Substitutions in an antibody Fv against an Acidovorax LexA repressor DNA-binding domain-containing protein

The target is a LexA repressor DNA-binding domain-containing protein from unclassified Acidovorax.

Target sequence, possibly one domain of the protein: MKTRKQRPLTSRQQQVLAFMREFFLDNDQIPPIHAIQEKFEFASINAATSHVMALARKGFIEKNLVGKWKFARGQKEGAC

Starting Fv, numbered sequentially along the heavy (H:) and light (L:) chains: VH: QVQLVQSGAELKKPGASVKLSCKASGYDFEDYGFSWVKQATGQGLEWIGEIYPYLGTTYYNEKFKGRATLTADKSTSTAYMELRSLRSEDSAVYFCARLDPEDDVYIWGTGTTVTVSS VL: DIQMTQSPSSLSASVGDRVTITCKASDHIKGYLAWYQQKPGQAPRLLISGATKLETGVPSRFSGSGTGKDYTLTISSLQPEDFATYYCQQLYSLPGTFGGGTKVEIK

Here is the predicted structure of the unmutated complex.
């Protein structure tokens, strides 16, 4: 099974992930796409969605059994 | 530099299917969504749908739902759009487009002309 | 799906004229709207994102405005190279729908 750690997160991807963790701590939920779009002033929902997909590919989030995003194991809060 | 290279022109009869390709280069293919846009001669732009290649997640314009199928092949970095049950009004140029989320700049393919005639 | 109604469908104007094109969304899109220019035989060119943000390399005679459901593209002094068709696209929700287009013809 191939490990998918091909590239480190970009600076913007790190910021999105940090926002997702902060939002989760405050709300017990992963932020909706529009919250990410507004927080980072992306010009389109497509840009916000692309950042979320990049985080998933790099192993930080994954789909749960009902198709909603959750943090991958050990990623809910920043690993130190 | 990112480029989107689209497949060549297609001549089809009514009722046939066509599968168009959009090959991307120069980046992590799975990180970006791909949009497909139709433009019939002398007509406006019409969004067909979008695919996010990592999970194969798709969104469709209701007008094309049931006839259009978007797929992606990550091993070849290629997005595909299949349109079934072709009609003469499907004659158009079909563009693929990708938003670069870092720069908020759309990258457009060169377009593929599909001609549907009896 | 959010529908975009663009008007006028076409117009003729002289060099130097002020041109105004409008798009109305069927639901609130909170300023998530792009404007494109397209010349014959070419792919669309992004002019404005976020309703008002002028893209790099786009002349300052282009400007965008609007809120809620109603958005406007303005060309303050039409130039010969501005002969094209213009489209809006809402980018608030998927699917990102386009307006019907406005063909600008130079007299």
């Amino acid at each position: 099974m191939k490990t998918r750690k091909q590239r480190p997160l970009t600076s913007r991807q790190q910021q999105v992930l940090a926002f997702m963790r902060e939002f989760f701590l405050d709300n017990d939920q992963i932020p909706p796409i529009h919250a990410i779009q507004e927080k980072f002033e992306f010009a389109s929902i497509n840009a916000a969605t692309s950042h979320v997909m990049a985080l998933a590919r790099k192993g930080f989030i994954e789909k749960n059994l009902v198709g909603k995003w959750k943090f991958a194991r050990g990623q809910k809060e920043g690993a130190c | 530099q990112v480029q989107l290279v689209q497949s060549g022109a297609e001549l089809k009869k009514p009722g046939a299917s066509v599968k168009l390709s959009c090959k991307a280069s120069g980046y992590d293919f799975e990180d970006y969504g791909f949009s497909w846009v139709k433009q019939a001669t002398g007509q406006g732009l019409e969004w067909i749908g979008e695919i996010y290649p990592y999970l194969g997640t798709t969104y469709y314009n209701e007008k094309f739902k049931g006839r259009a199928t978007l797929t992606a092949d990550k091993s070849t970095s290629t997005a595909y759009m299949e349109l079934r049950s072709l009609r003469s009004e499907d004659s158009a140029v079909y563009f693929c487009a990708r938003l670069d989320p870092e720069d908020d700049v759309y990258i457009w393919g060169t377009g593929t002309t599909v001609t549907v005639s009896s | 799906d959010i529908q975009m109604t663009q008007s006028p469908s076409s117009l003729s104007a002289s060099v130097g004229d002020r041109v105004t094109i409008t798009c109305k969304a069927s639901d609130h899109i909170k300023g998530y709207l792009a404007w494109y220019q397209q010349k014959p035989g070419q792919a669309p060119r992004l002019l404005i994102s976020g309703a008002t943000k002028l893209e790099t390399g786009v002349p300052s005679r282009f400007s965008g405005s609007g809120t809620g459901k109603d958005y406007t593209l303005t060309i303050s002094s039409l130039q010969p190279e501005d002969f094209a068709t213009y489209y809006c696209q809402q980018l608030y929700s998927l699917p990102g729908t386009f307006g019907g287009g406005t063909k600008v013809e130079i007299k």

Every structure and binding outcome here comes from prediction, and none has been measured.

The first mutant changes Y to F at position H:106, in CDR-H3, and predicted affinity is essentially unchanged. The substitution removes a hydroxyl and keeps the aromatic ring. Neither version is placed reliably on the target, so no contact can be assigned to that hydroxyl. The starting design remains the incumbent, the best design so far, on which each mutant is built and against which it is judged.

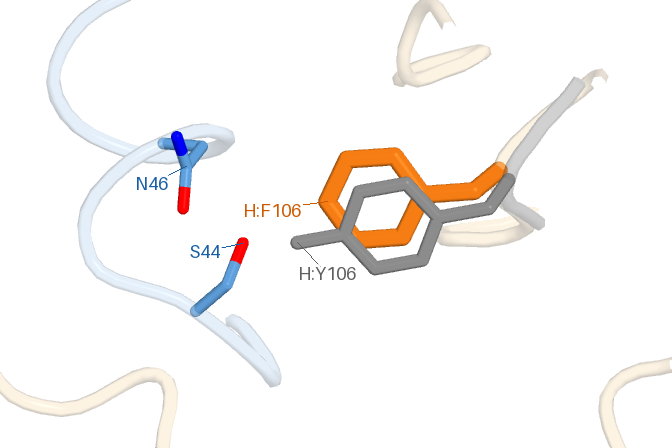
Y to F at position H:106 with target S44 and N46, showing the old side chain in gray, the new one in orange and target residues in blue. Each close-up shows one of several predicted models, with close polar atoms joined by dashes; the description keeps to bonds found in a majority of the models.

Combining D to W at position H:31, Y to F at position H:52 and E to N at position H:102 is predicted to impair binding. The mutant alters every heavy-chain CDR, removing two negative charges and a hydroxyl while adding a bulky indole. Its pose is as undefined as the incumbent's, and the loss cannot be traced to any one substitution. The set is dropped.

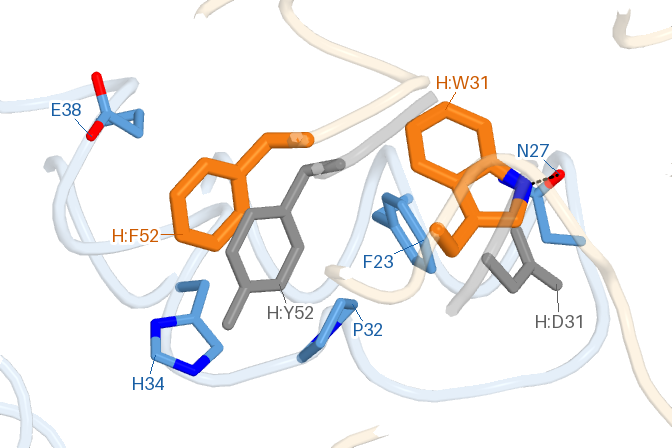
D to W at position H:31 and Y to F at position H:52 with target F23, N27, P32, H34 and E38, the old binder laid onto the new pose.

With D to V at position H:31 alone, predicted affinity stays about level. A small branched hydrophobe replaces an acid in CDR-H1, but the binder still has no dependable position on the target. The aspartate is retained.

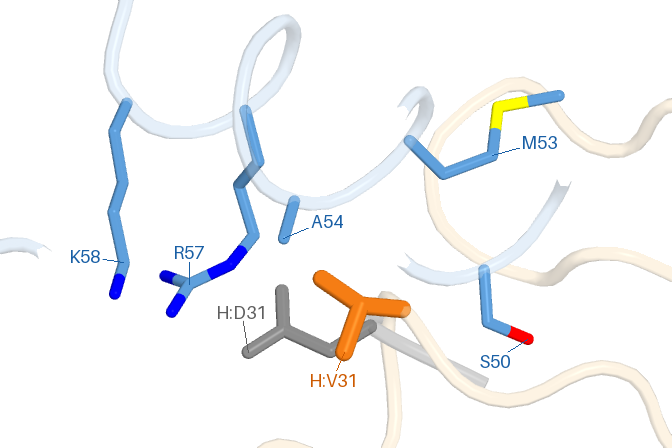
D to V at position H:31 with target S50, M53, A54, R57 and K58.

Changing Y to I at position H:54 decreases predicted affinity. This CDR-H2 site gives up a flat ring and its hydroxyl for a branched aliphatic group. The ring may be useful, although the uncertain models cannot show why, and the tyrosine stays.

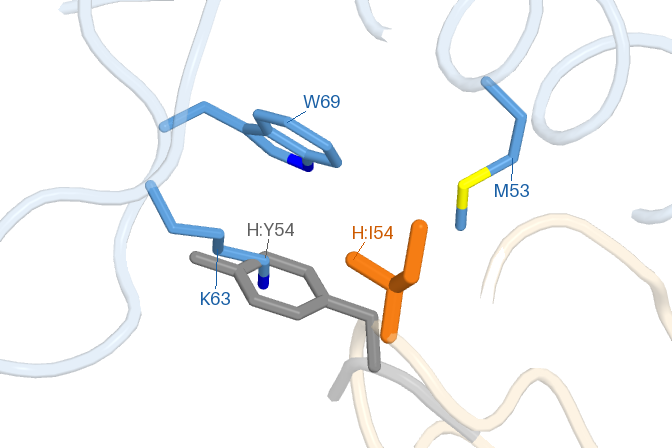
Y to I at position H:54 with target M53, K63 and W69, the old binder laid onto the new pose.

The next mutant carries Y to K at position H:52, E to N at position H:102 and Y to M at position L:32, and is predicted to impair binding. Flexible chains replace rings in CDR-H2 and CDR-L1, and the net charge becomes more positive. No trustworthy contacts are available to separate these effects, and none of the substitutions is kept.

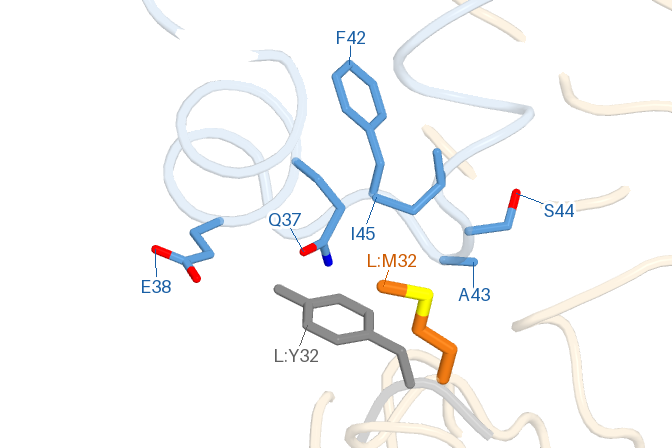
Y to M at position L:32 with target Q37, E38, F42, A43, S44 and I45.

When D to N at position H:31, D to N at position H:104 and L to V at position L:91 are made together, predicted affinity decreases. Acids in CDR-H1 and CDR-H3 become neutral amides of similar shape, and a CDR-L3 side chain shortens. The binding mode is again unresolved, leaving the cause open. The incumbent stands.

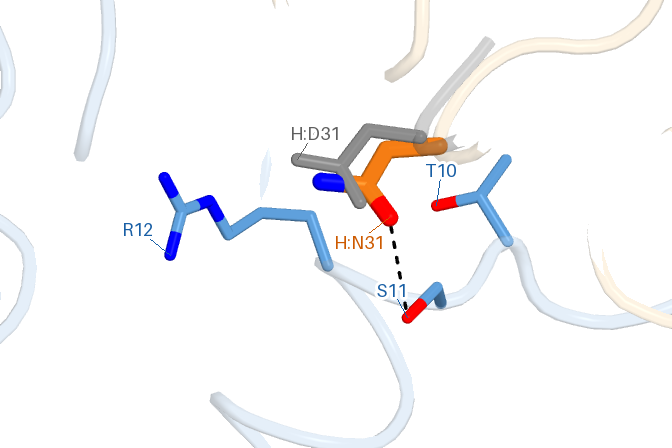
D to N at position H:31 with target T10, S11 and R12, the old binder laid onto the new pose.

A mutant with Y to W at position H:32, L to R at position H:55 and Y to W at position L:92 is predicted to impair binding. It enlarges side chains in CDR-H1, CDR-H2 and CDR-L3 and adds a positive charge. The extra bulk does not settle the binder on a site, so contacts offer no explanation, and the starting design continues.

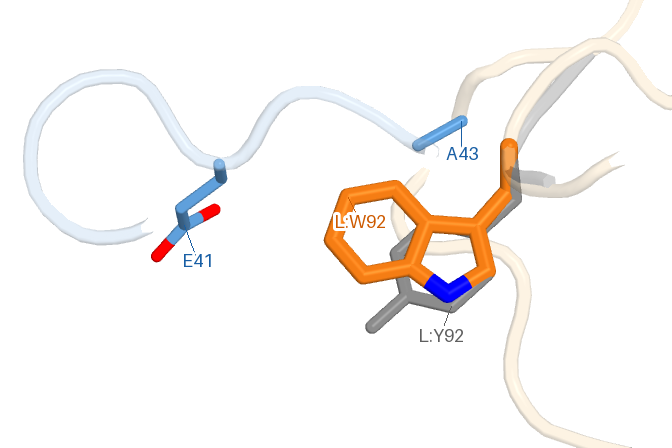
Y to W at position L:92 with target E41 and A43, the old binder laid onto the new pose.

Changing L to N at position L:94, in CDR-L3, is predicted to improve binding. The leucine design has no reliable pose, whereas the mutant has a defined one in which L:N94 forms a hydrogen bond with target N46, a helix residue. An amide can both donate and accept hydrogen bonds, so it plausibly gives target N46 a partner that leucine cannot provide and helps to fix the binder's orientation. This mutant becomes the incumbent.

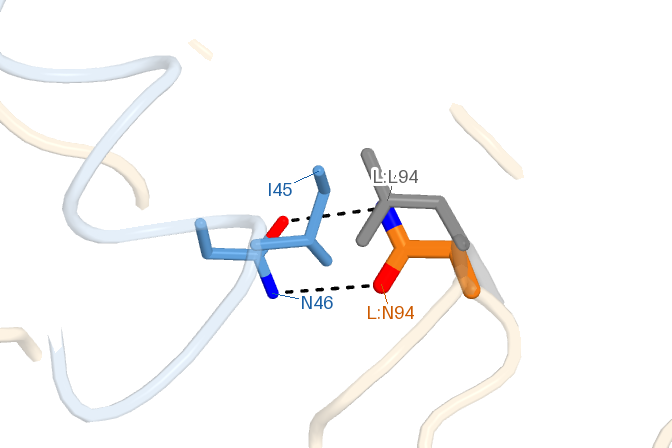
L to N at position L:94 with target I45 and N46.

On that background, Y to F at position H:52 increases predicted affinity by a large margin. In CDR-H2, H:Y52 hydrogen bonds to target N46 and lies against target N46, T49 and M53. H:F52 gives up the hydrogen bond, keeps the packing and extends it to target S50. Elsewhere, H:L55 now meets target M53, and L:Y32 meets target E38 and E41.

A reasonable inference is that the ring seats better against this helix without its hydroxyl, letting other loops close in. A hydrogen bond is not automatically a net gain, since its polar groups must give up water and hold a particular geometry. The same substitution appears in an earlier, rejected combination, where its companions or the absence of L:N94 may mask the benefit. Here it is tested alone and is carried forward.

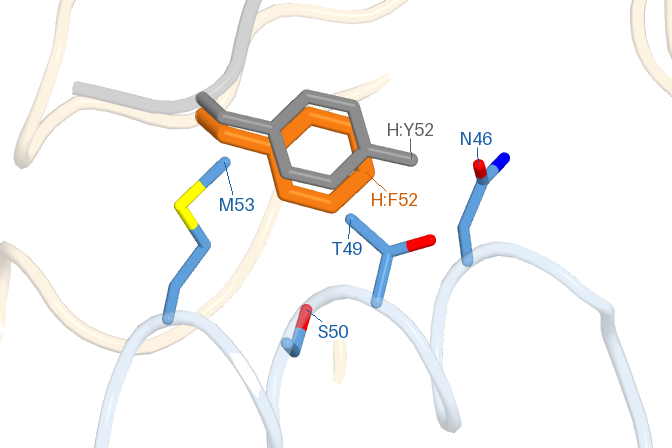
Y to F at position H:52 with target N46, T49, S50 and M53.

Together, G to S at position H:33, Y to K at position L:32 and G to L at position L:96 are predicted to improve binding. In CDR-L1, L:Y32 spreads over target Q37, E38, E41, F42 and A43, while L:K32 rests against target Q37 and hydrogen bonds to the backbone of target F42. Lysine may suit this acidic neighbourhood, though no salt bridge appears. In CDR-H1, the backbone hydrogen bond from H:G33 to target S50 is lost, and H:S33 only grazes target N46 and S50. In CDR-L3, L:L96 brushes target S44, I45 and N46, where glycine makes no consistent contact.

The rest of the interface shifts too. H:P101 gains packing against target A47 and S50, and H:E102 gains a hydrogen bond to target T10. Meanwhile H:D28 loses its salt bridge to target R57, H:D31 leaves target A54 and H:Y32 leaves target S50. Closer engagement of CDR-H3 may outweigh these CDR-H1 losses, but no single substitution can take the credit. All three enter the incumbent.

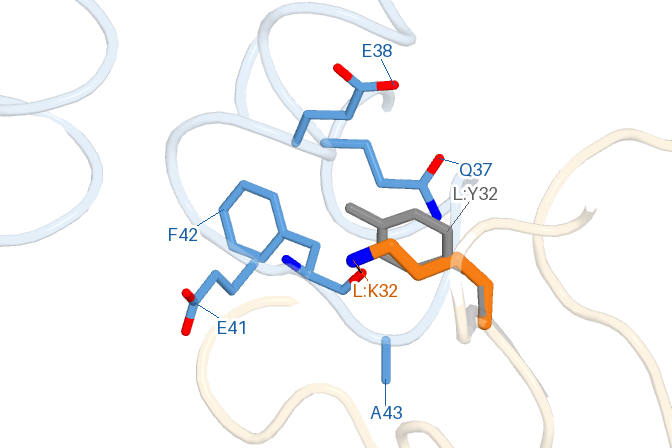
Y to K at position L:32 with target Q37, E38, E41, F42 and A43.

With E to M at position H:50, Y to Q at position H:54 and L to I at position L:91, predicted affinity decreases. H:M50 lies against target N46 as the glutamate does. H:Q54 keeps the tyrosine's contacts with target M53 and R57 but no longer reaches target A56. L:I91 retains packing with target S44 and a backbone-to-backbone hydrogen bond with target I45, and it picks up target A43, but its backbone bond to target Q37 disappears.

H:E30 also gains a salt bridge to target R57, H:Y106 moves its hydrogen bond from target N46 to S44, and H:E102 stops packing against target T10. The missing ring at H:54 is a plausible contributor, since isoleucine there also lowers predicted affinity, but this mutant does not isolate it. The set is discarded.

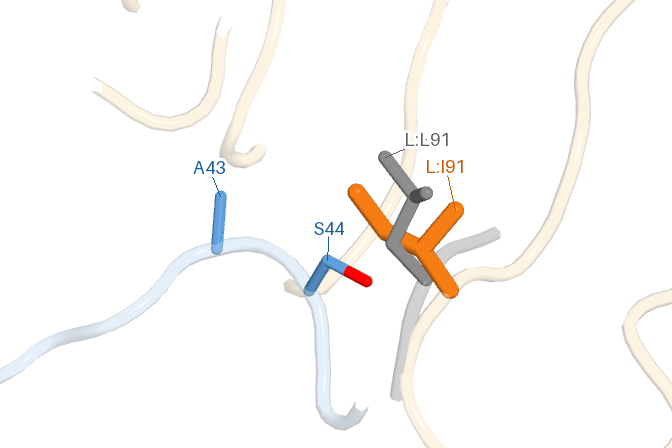
L to I at position L:91 with target A43 and S44.

Making F to Y at position H:52, L to R at position H:55 and P to I at position H:101 is predicted to impair binding severely. H:Y52 recovers its hydrogen bond to target N46 and loses target S50. H:L55 sits against target M53 and W69, whereas H:R55 merely skims target K63. H:P101 covers target A47 and S50, whereas H:I101 finds no stable partner. Its neighbour H:E102 also loses hydrogen bonds to target T10 and H51.

A new salt bridge from H:D28 to target R57 and a hydrogen bond from H:E50 to target N46 do not make up the difference. Restoring the hydroxyl probably contributes, given the earlier single substitution at H:52. Putting a charge beside a hydrophobic patch and removing a proline that may shape CDR-H3 could add to the cost. The incumbent is kept.

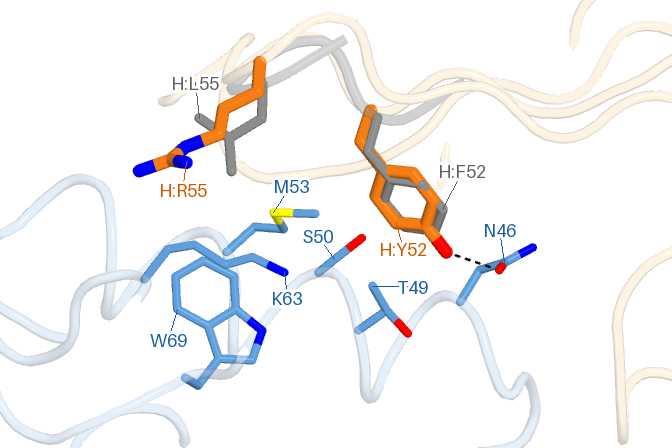
F to Y at position H:52 and L to R at position H:55 with target N46, T49, S50, M53, K63 and W69.

Changing L to Q at position L:96 leaves predicted affinity about the same. The leucine's faint contact with target S44, I45 and N46 gives way to hydrogen bonds with target S44 and N46. These bonds may only repay the cost of taking the glutamine amide out of water. Leucine stays in the incumbent.

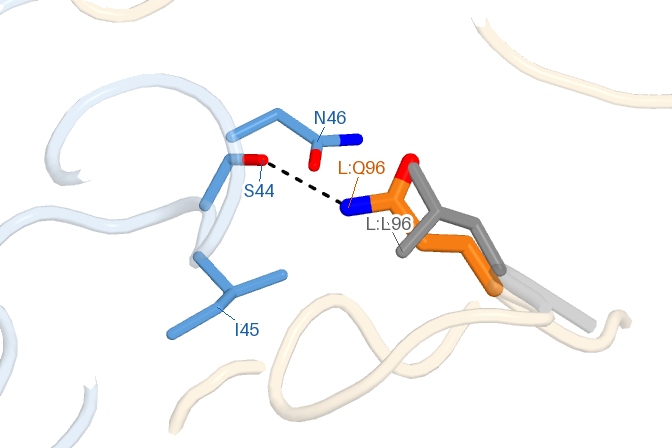
L to Q at position L:96 with target S44, I45 and N46.

For E to D at position H:102, no clear change in binding is predicted. The glutamate in CDR-H3 hydrogen bonds to target T10 and H51 and leans on T10, while the shorter aspartate scarcely reaches target H51. This suggests that those bonds contribute little, at least while the negative charge is preserved. The substitution is not adopted.

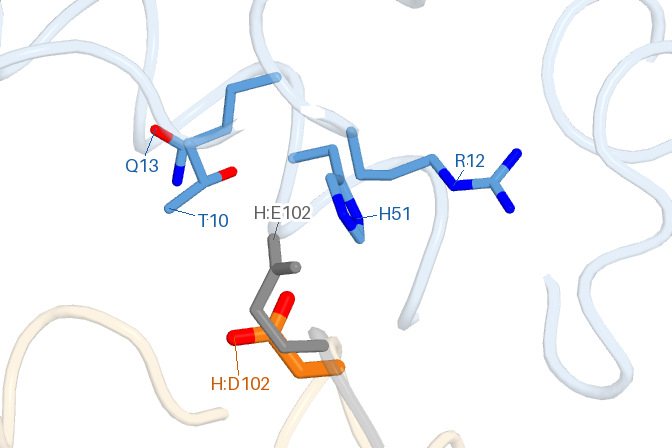
E to D at position H:102 with target T10, R12, Q13 and H51.

A mutant with L to F at position H:55 roughly matches the incumbent in predicted affinity. The ring keeps contact with target M53 but exchanges target W69 for A56 and R57. H:Y54 in turn loses target A56, and H:E30 gains a salt bridge to target R57. The larger hydrophobe seems to redistribute the packing without a net benefit, and the leucine is retained.

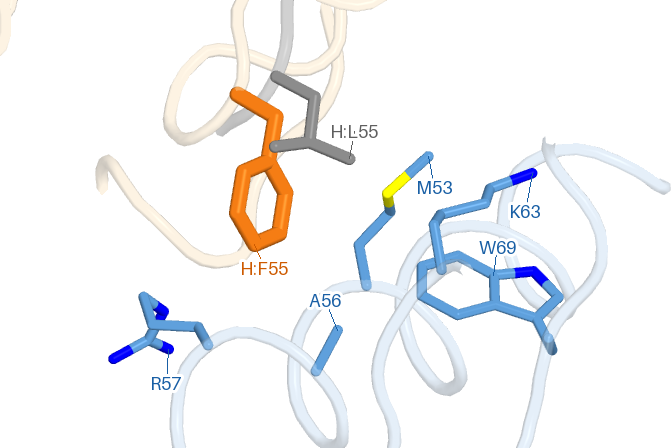
L to F at position H:55 with target M53, A56, R57, K63 and W69.

After Y to Q at position L:92, predicted affinity holds about steady. This CDR-L3 residue loses its packing against target H34 but keeps its backbone hydrogen bond to that histidine. A backbone bond needs no particular side chain, which may explain the tolerance. The incumbent keeps its tyrosine.

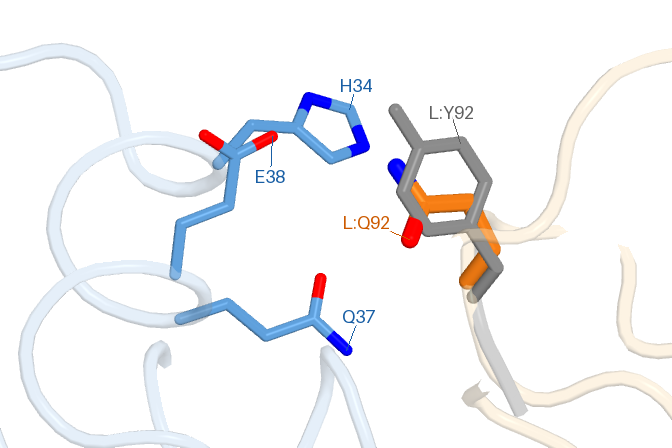
Y to Q at position L:92 with target H34, Q37 and E38.

Changing K to E at position L:30, in CDR-L1, is predicted to leave binding much as it is. The lysine makes only glancing contact with target E38, and the glutamate places a like charge near it. Any repulsion appears small, perhaps because water screens the charges at the edge of the interface. The substitution is not carried forward.

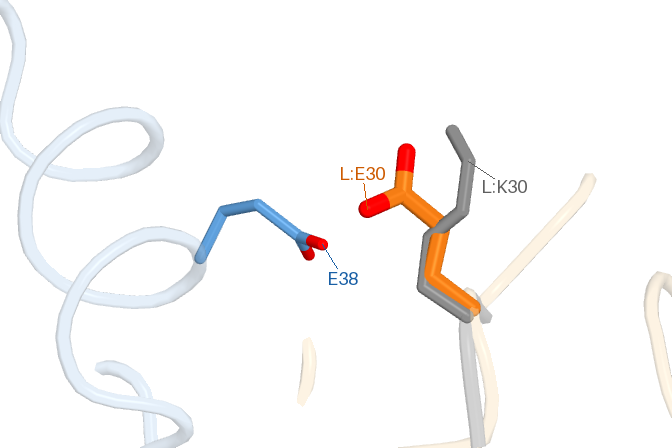
K to E at position L:30 with target E38.

The best design overall is the remaining incumbent, which differs from the start by H:S33, H:F52, L:K32, L:N94 and L:L96. Its predicted binding is far better than that of the starting design, and its interface is modelled with confidence.

Final design: VH: QVQLVQSGAELKKPGASVKLSCKASGYDFEDYSFSWVKQATGQGLEWIGEIFPYLGTTYYNEKFKGRATLTADKSTSTAYMELRSLRSEDSAVYFCARLDPEDDVYIWGTGTTVTVSS VL: DIQMTQSPSSLSASVGDRVTITCKASDHIKGKLAWYQQKPGQAPRLLISGATKLETGVPSRFSGSGTGKDYTLTISSLQPEDFATYYCQQLYSNPLTFGGGTKVEIK

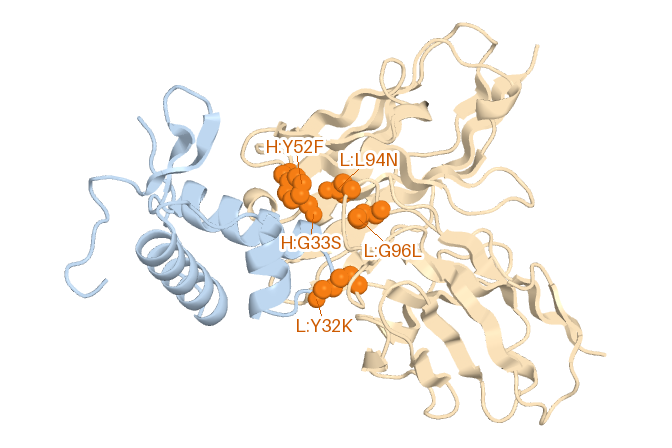
The whole final complex, with the target in pale blue, the binder in pale orange and side chains that differ from the start as orange spheres.

Against this target, the predictions favor a binder that covers the helical face from target N46 to R57 with largely nonpolar side chains while offering target N46 polar partners. The clearest evidence is for phenylalanine at H:52, lying across target N46, T49, S50 and M53, and for asparagine at L:94, bonded to target N46. Around them, the models support an aromatic residue at H:54 and a hydrophobe at H:55, either leucine or phenylalanine, beside target M53. H:L99 and H:P101 cover the area around target A47, although neither is tested alone.

Beyond that helix, the favored design uses L:K32, L:L91 and H:D104 to hydrogen bond to the target backbone from F42 to I45, and its acids H:D28 and H:D31 pair with target R7 and R57, respectively. The separate value of these contacts is unknown, and the gain from H:S33, L:K32 and L:L96 is established only for the group. Positions H:102, L:30, L:92 and L:96 each tolerate the single substitution tried on the final design.

The predictions argue against a ring hydroxyl at H:52 and against losing the ring at H:54. With less certainty, because the substitutions come together, they also disfavor arginine at H:55 and replacing the proline at H:101. They give no reason to trade close packing on the helix for extra hydrogen bonds or salt bridges.